# A nanobody against protein adenylyltransferase

The nanobody covered a surface of protein adenylyltransferase where helices lie beside a β-strand, combining hydrophobic side chains, acidic and basic residues, and an accessible backbone edge. All structures and binding effects described here were predicted by computation, not measured.

Target sequence: MNALIRSRKKQIEAFCKEWNIRELQVFGSVTTNNFGPQSDIDIVVDFPKGSRHTLIQLARMEEDLERIFGRRVDLLTRQAVEQSRNYIRKKSILASLEKVYGA

Starting nanobody: EVQLLESGGGEVQPGGSLRLSCAASGFTVSDYLMSWYRQAPGKQREWVSTIDSGGNTEYAESVKGRFTISRDNAKNTLYLQMSSLRAEDTAVYYCAKLDQYSPFTFNFYRSWGQGTLVTVKP

Here is the predicted structure of the unmutated complex.
Amino acid sequence: MNALIRSRKKQIEAFCKEWNIRELQVFGSVTTNNFGPQSDIDIVVDFPKGSRHTLIQLARMEEDLERIFGRRVDLLTRQAVEQSRNYIRKKSILASLEKVYGA
Amino acid sequence: EVQLLESGGGEVQPGGSLRLSCAASGFTVSDYLMSWYRQAPGKQREWVSTIDSGGNTEYAESVKGRFTISRDNAKNTLYLQMSSLRAEDTAVYYCAKLDQYSPFTFNFYRSWGQGTLVTVKP
């Protein structure tokens, strides 16, 4: 697990509790040795079944995560990844997931 | 070209009211997420309220029940009606247009106005 992710664990846990997130995973360069100071944080969140979130709430989640990490965040939902018709990208994302928060 | 011009700021006593306006050009306000933010001296900019294209609204807990976001589509203008103002509401208030990159990711551009100062006297 990347040191940036470890150093933000308490803030990530508070974020997930606030938004009732079941599981938070990272993927992409943050899971590799190629992660650098200008790299975005790629995040997949999963919500409990039956959860409803407005686009306003998703925009606020993105903003909160950028404040936590101090850099740009690409936020995805697990549902959006699973529904993607870009099978190469879907497979790449699912193969590189690293769990940060979840039961 | 996207332009956002805030107005309506000023000095007010505690418990008073102000209405902020954000005149927009270069886009239609009803097509986008439109937000108010504020920044007090020495603090980070904080979210205040957002209205979406369908007219749904959300508010920060610190302003619920006191602030109302609205828009006038004929004037292409976003509003923030502020009431029961408190000293802690003192800040520069910014209008923002939020652009989503794609429906697959929730990464947003924010285009900002220049801000309008609201001062609530102690």

Numbering is sequential along each chain and follows no antibody scheme. Initially, the binder's CDR1 and CDR2 met target L55 and I56, its framework reached target R60, E63 and R67, and CDR3 spanned the helices and strand. Each design mutated the parent, the best binder up to that point.

## Design 1

The mutations were D to I at position 52, which lay against target I56, and N to Y at position 107, which hydrogen-bonded to target D74. The predicted effect was strongly negative. No reliable complex emerged, and neither mutation could be singled out.

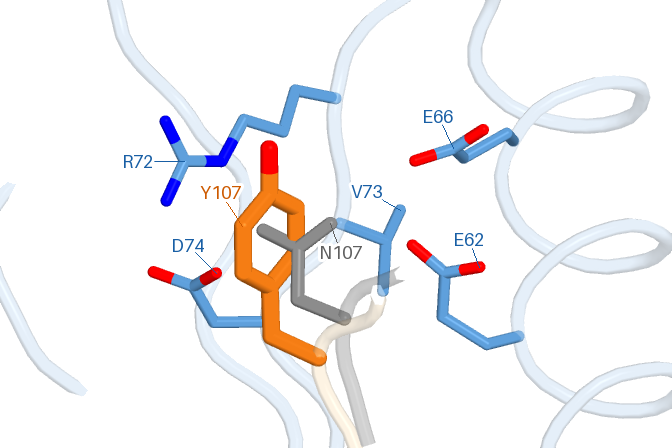
N to Y at position 107, with the old side chain gray, the new one orange, and target residues including R72 and D74 blue. Dashes in these pictures mark polar contacts in a single prediction; a bond that most other predictions lack is treated as absent in the text.

## Design 2

R to Y at position 110 replaced a residue that formed salt bridges with target E62 and E63. The design scored far below the parent and could not be placed with confidence. Neutral tyrosine probably left the acidic pair without a needed countercharge.

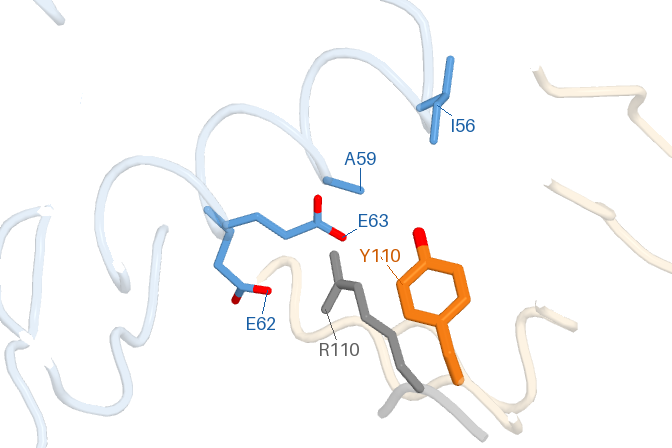
R to Y at position 110, beside target E62 and E63.

## Design 3

L to D at position 33 changed a contact with target L55, and N to Q at position 107 lengthened the partner of target D74. The calculation strongly disfavored the pair and gave no dependable pose. Placing a carboxylate against leucine may have contributed.

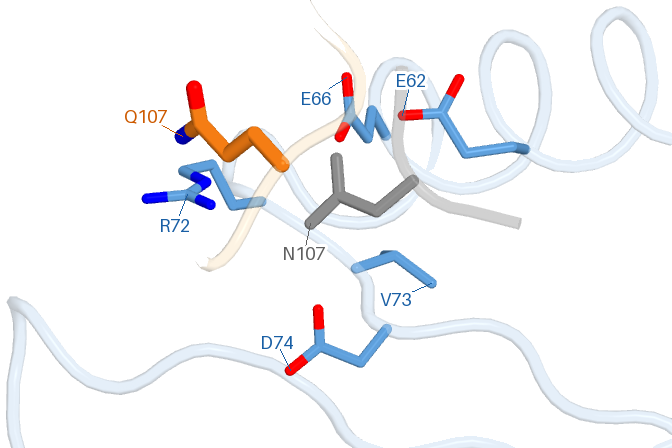
N to Q at position 107, overlaid on the parent's pose near target R72 and D74.

## Design 4

L to V at position 33 and T to M at position 50 altered residues resting on target L55 and I56, respectively. The modelled interaction got weaker. Both contacts survived, and methionine also reached target A59 and E63, but hydrogen bonds to target R67 and T54 disappeared. The reshaped side chains may have shifted the binder.

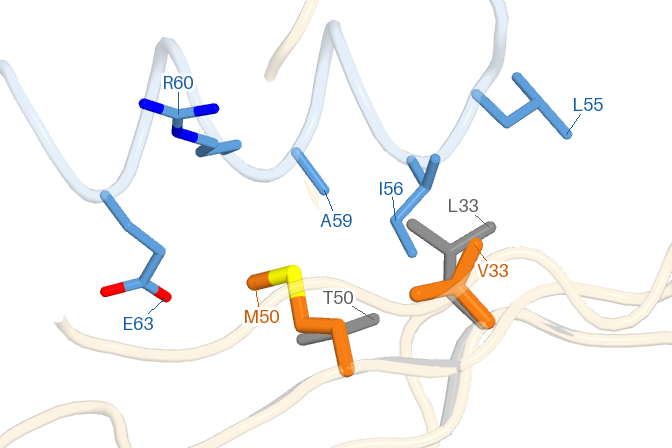
L to V at position 33 and T to M at position 50 near target L55, I56 and E63, with the parent overlaid on the new pose.

## Design 5

This design combined L to K at position 98 with Q to R at position 100, where the old residues only grazed target A59 and L55, respectively. It was computed to be highly unfavorable, with no trustworthy pose. Added charge near hydrophobic surface was a possible cause.

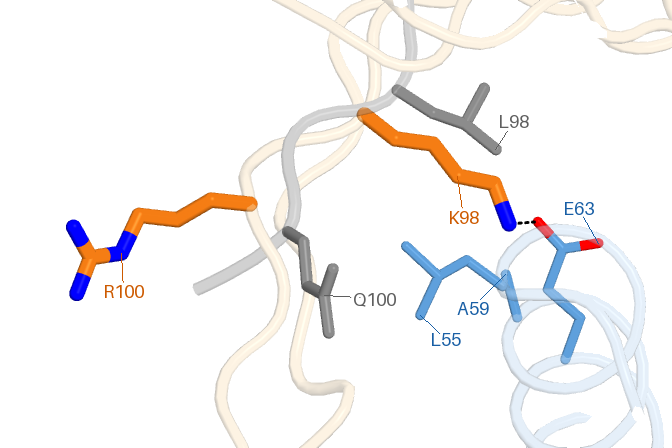
L to K at position 98 and Q to R at position 100, with target L55, A59 and E63.

## Design 6

D to E at position 52 extended the residue touching target I56, while R to Y at position 110 replaced the partner of target E62 and E63. The design scored far below the parent and lacked a convincing pose. Judging from design 2, the tyrosine alone could have explained this.

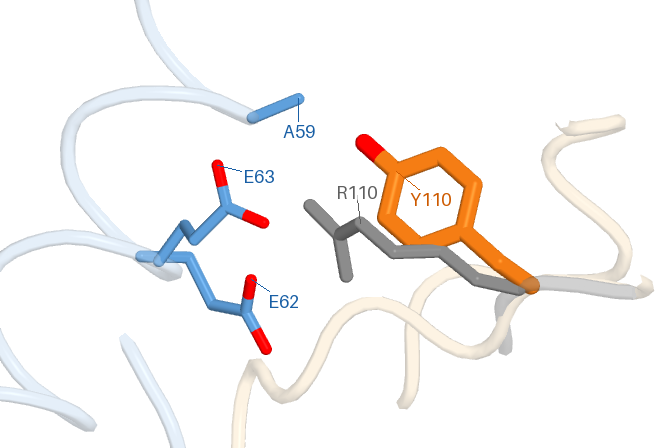
R to Y at position 110, superimposed on the parent's pose beside target E62 and E63.

## Design 7

F to L at position 108 shrank a residue contacting target L55 and A59, and R to L at position 110 removed the charge facing target E62 and E63. The predicted effect was sharply negative, leaving the pose uncertain. Lost salt bridges were a likely cause, though the smaller residue at 108 may also have mattered.

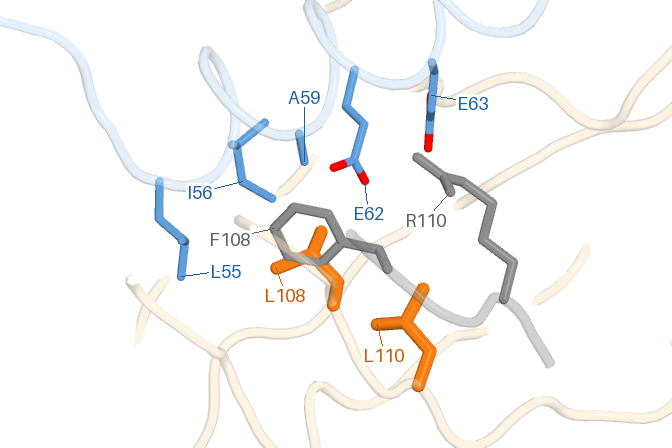
F to L at position 108 and R to L at position 110, with target L55, A59, E62 and E63.

## Design 8

F to Y at position 106 added a hydroxyl to a ring nestled among target L55, L58, L75 and T77. The calculation favored it, and it became the parent. Tyrosine kept these contacts except T77, along with a backbone hydrogen bond to target L75. Binder F108 gained packing and a backbone hydrogen bond with target E62, while framework bonds to target R67 were lost. CDR3 may have settled more snugly.

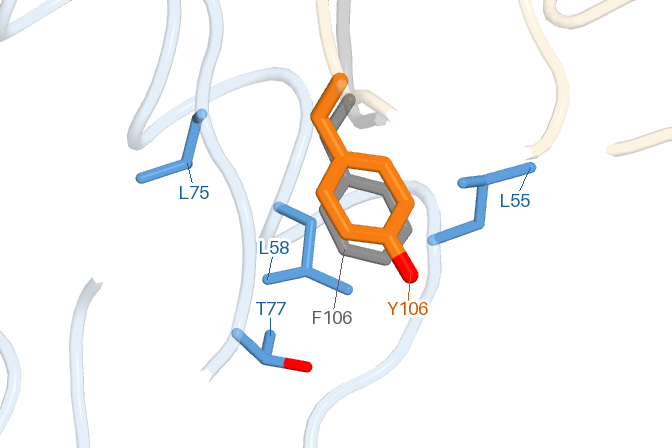
F to Y at position 106, among target L55, L58, L75 and T77.

## Design 9

R to N at position 110 replaced the arginine that paired with target E62 and E63 and now also bonded to the backbone of target A59. The modelled interaction got much weaker, and no reliable pose remained. A small neutral residue thus fared like tyrosine, suggesting that charge and reach mattered.

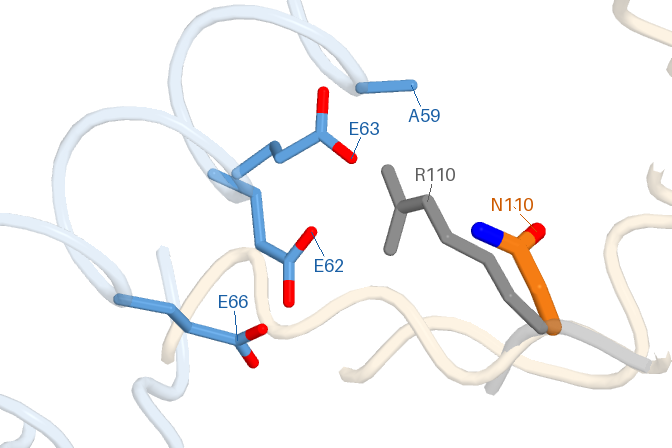
N in place of R at position 110, overlaid on the parent's pose near target A59, E62 and E63.

## Design 10

Y to Q at position 106 exchanged the ring touching target L55, L58 and L75 for a flexible amide. This was computed to be very unfavorable. The backbone bond to target L75 persisted, but binder positions 106 and 108 both lost contact with target L55. Backbone pairing apparently needed the ring's packing too.

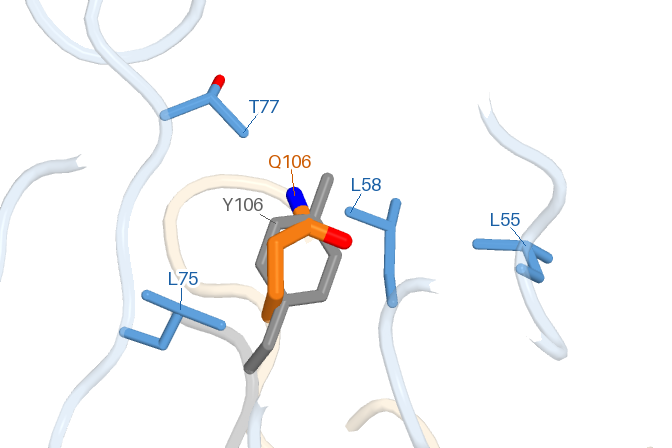
Y to Q at position 106, with target L55, L58 and L75.

## Design 11

F to M at position 104 changed a residue then only brushing target L76 and R89, and Y to D at position 106 replaced the ring against target L55, L58 and L75. The pair was heavily disfavored by the calculation, with no credible pose. Aspartate probably suited that hydrophobic site poorly, although its effect was not isolated.

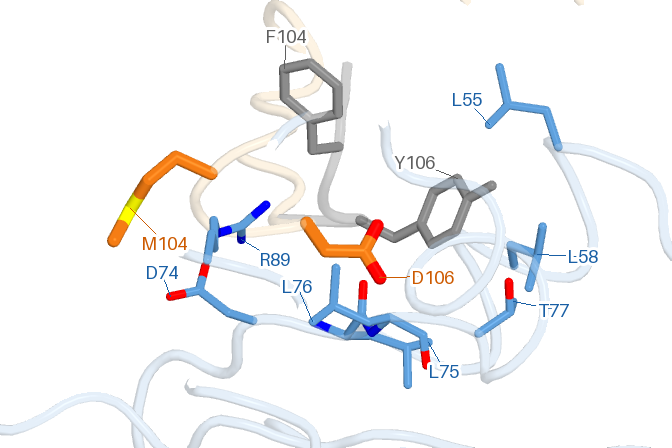
F to M at position 104 and Y to D at position 106, overlaid on the parent's pose near target L55, L75, L76 and R89.

## Design 12

T to S at position 105 removed a methyl group from a residue lying on target D74 and L76. The predicted effect was about neutral, and the parent was retained. Serine still touched L76 and hydrogen-bonded to D74, perhaps offsetting lost packing.

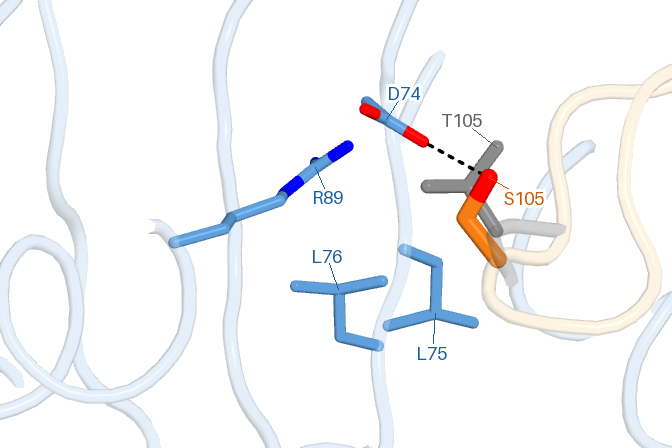
T to S at position 105, beside target D74 and L76.

## Design 13

N to Q at position 107 altered a residue now bonded to target R72 and D74, and R to Y at position 110 replaced the partner of target A59, E62 and E63. The design scored far below the parent, without a dependable pose. Losing arginine was probably sufficient, so glutamine's effect remained unclear.

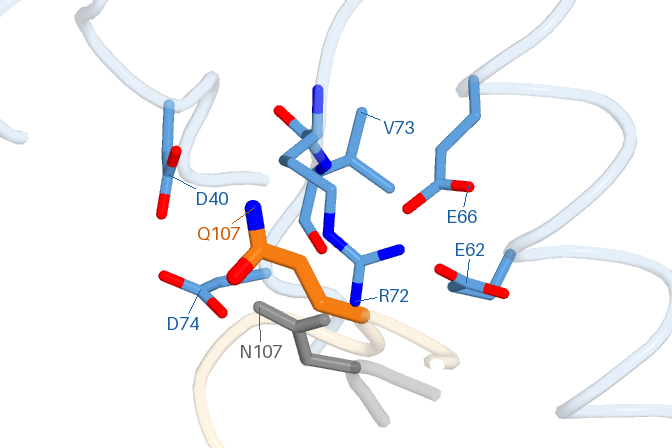
N to Q at position 107, superimposed on the parent's pose near target D40, R72 and D74.

## Design 14

T to H at position 57 changed a residue skimming target I56, and Y to F at position 106 restored the original ring against target L55, L58 and L75. The predicted effect was negative. Histidine stayed peripheral, phenylalanine regained target T77, and binder R110 lost its bond to target A59. This was consistent with design 8's preference for tyrosine.

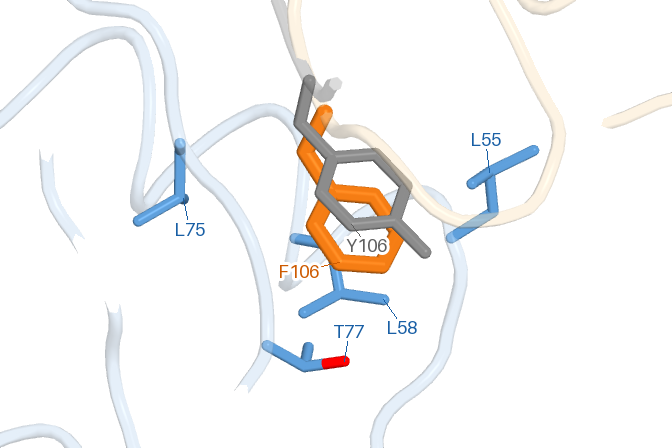
Y to F at position 106, among target L55, L58, L75 and T77.

## Design 15

The mutations were Q to R at position 100, which scarcely reached target L55, and N to R at position 107, which hydrogen-bonded to target R72 and D74. The modelled interaction got stronger, and both were carried forward. Binder R100 packed against target L55, while R107 formed salt bridges with target D40 and D74 despite lying against the like-charged target R72. Either mutation could have supplied the gain. The tolerance for R100 suggested that lysine at 98 had been the problem in design 5.

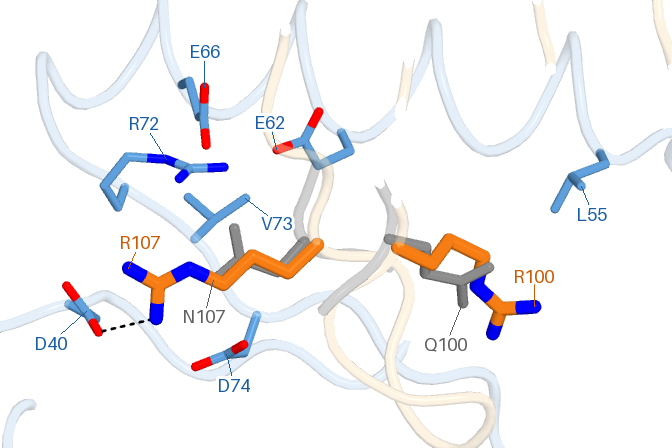
Q to R at position 100 and N to R at position 107, with target D40, L55, R72 and D74.

## Design 16

Y to L at position 101 and Y to R at position 109 changed residues with no persistent target contact in the parent. The design scored above the parent and replaced it. Neither new residue engaged the target steadily. Binder T105 regained packing on target D74, and Y106 lost an intermittent contact with target T77, but these shifts did not explain the gain.

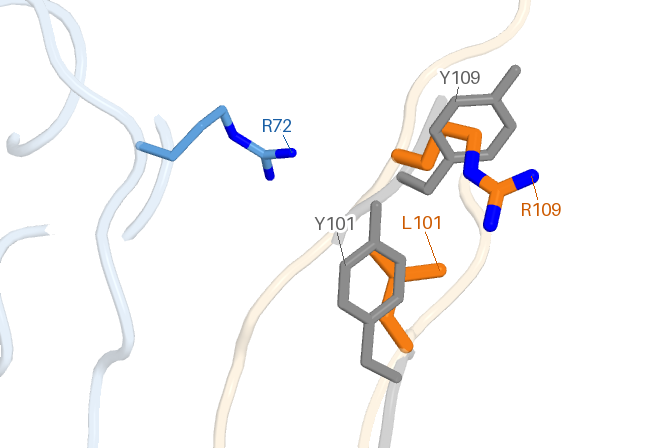
Y to L at position 101 and Y to R at position 109, with target R72.

## Design 17

F to Y at position 108 added a hydroxyl to the ring contacting target L55, A59 and E62. The mutation was computed to be unfavorable. Its backbone still bonded to target E62 and R72, but the L55 contact vanished, possibly because accommodating the hydroxyl displaced the ring.

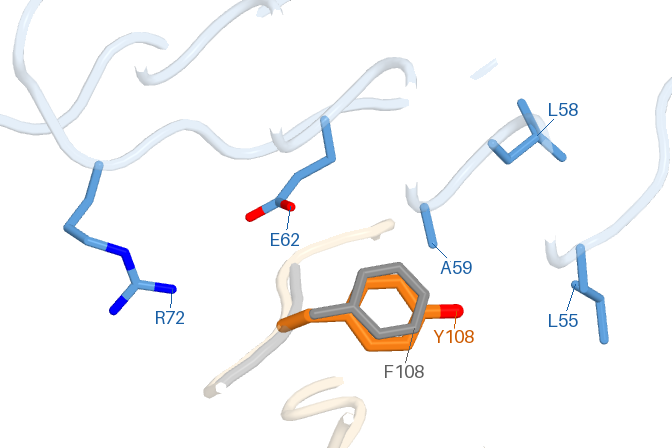
F to Y at position 108, near target L55, A59 and E62.

## Design 18

N to G at position 56 removed a side chain that only brushed target I56. The design scored about level with the parent and was not carried forward. Glycine was similarly peripheral, suggesting that this side chain contributed little.

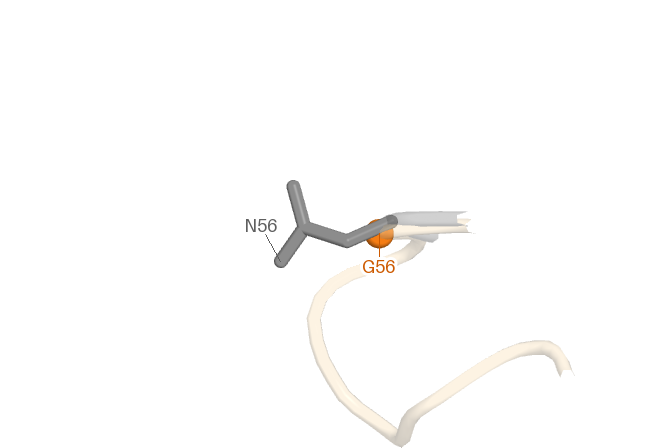
N to G at position 56, with no target residue near enough to be drawn.

## Design 19

D to Y at position 52 and E to F at position 58 replaced acids touching target I56, the latter also hydrogen-bonded to target T54. The calculation disfavored the pair. Tyrosine packed against target L55 and I56 and bonded to their backbone, while phenylalanine covered T54 and I56 without the hydrogen bond. The added contacts may not have repaid the loss of that bond or the charges.

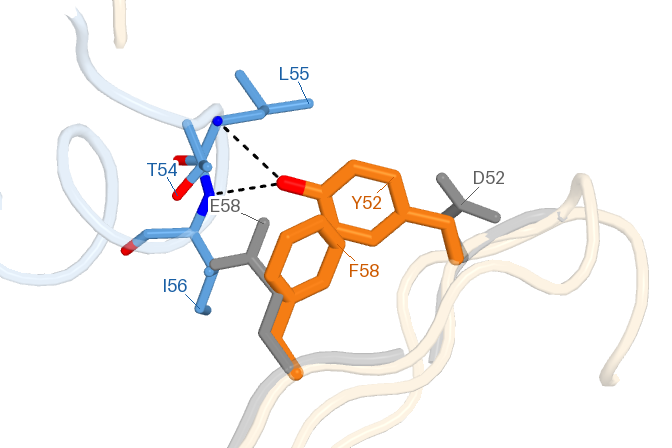
D to Y at position 52 and E to F at position 58 near target T54, L55 and I56, with the parent overlaid on the new pose.

## The final design and what the predictions favor

Design 16 was the best overall, scoring far above the start with a confidently predicted interface. It carried Q to R at position 100, Y to L at position 101, F to Y at position 106, N to R at position 107 and Y to R at position 109.

Final sequence: EVQLLESGGGEVQPGGSLRLSCAASGFTVSDYLMSWYRQAPGKQREWVSTIDSGGNTEYAESVKGRFTISRDNAKNTLYLQMSSLRAEDTAVYYCAKLDRLSPFTYRFRRSWGQGTLVTVKP

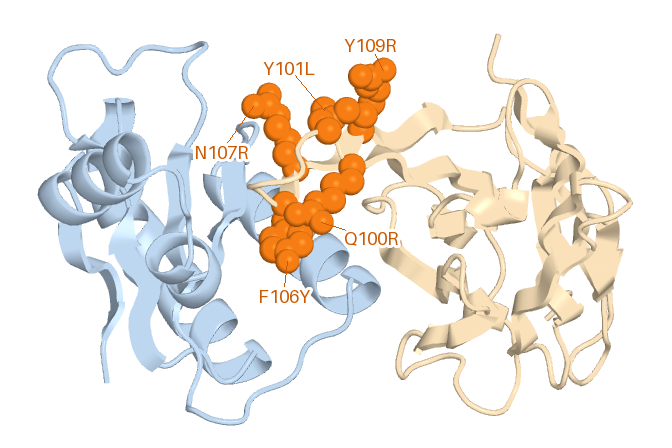
The final complex, with the target pale blue, the binder pale orange, and side chains that differ from the start as orange spheres.

The predictions favor a CDR3 that alternates aromatic packing with positive charge. They prefer tyrosine at 106 among target L55, L58 and L75, with its backbone paired to the strand, and phenylalanine at 108 against target L55 and A59. Arginine is favored at 110, facing target E62 and E63. Arginine at 107, facing target D40 and D74, is favored together with arginine at 100. Leucine at 101 and arginine at 109 help as a pair for unclear reasons, while serine at 105 and glycine at 56 are tolerated.

The calculations argue most clearly against neutralizing position 110 or replacing the ring at 106 with a nonaromatic polar side chain. On the less certain evidence of paired mutations, they also discourage charge at 33 or 98 and extra bulk at 50, 52 and 58, even where it adds contacts.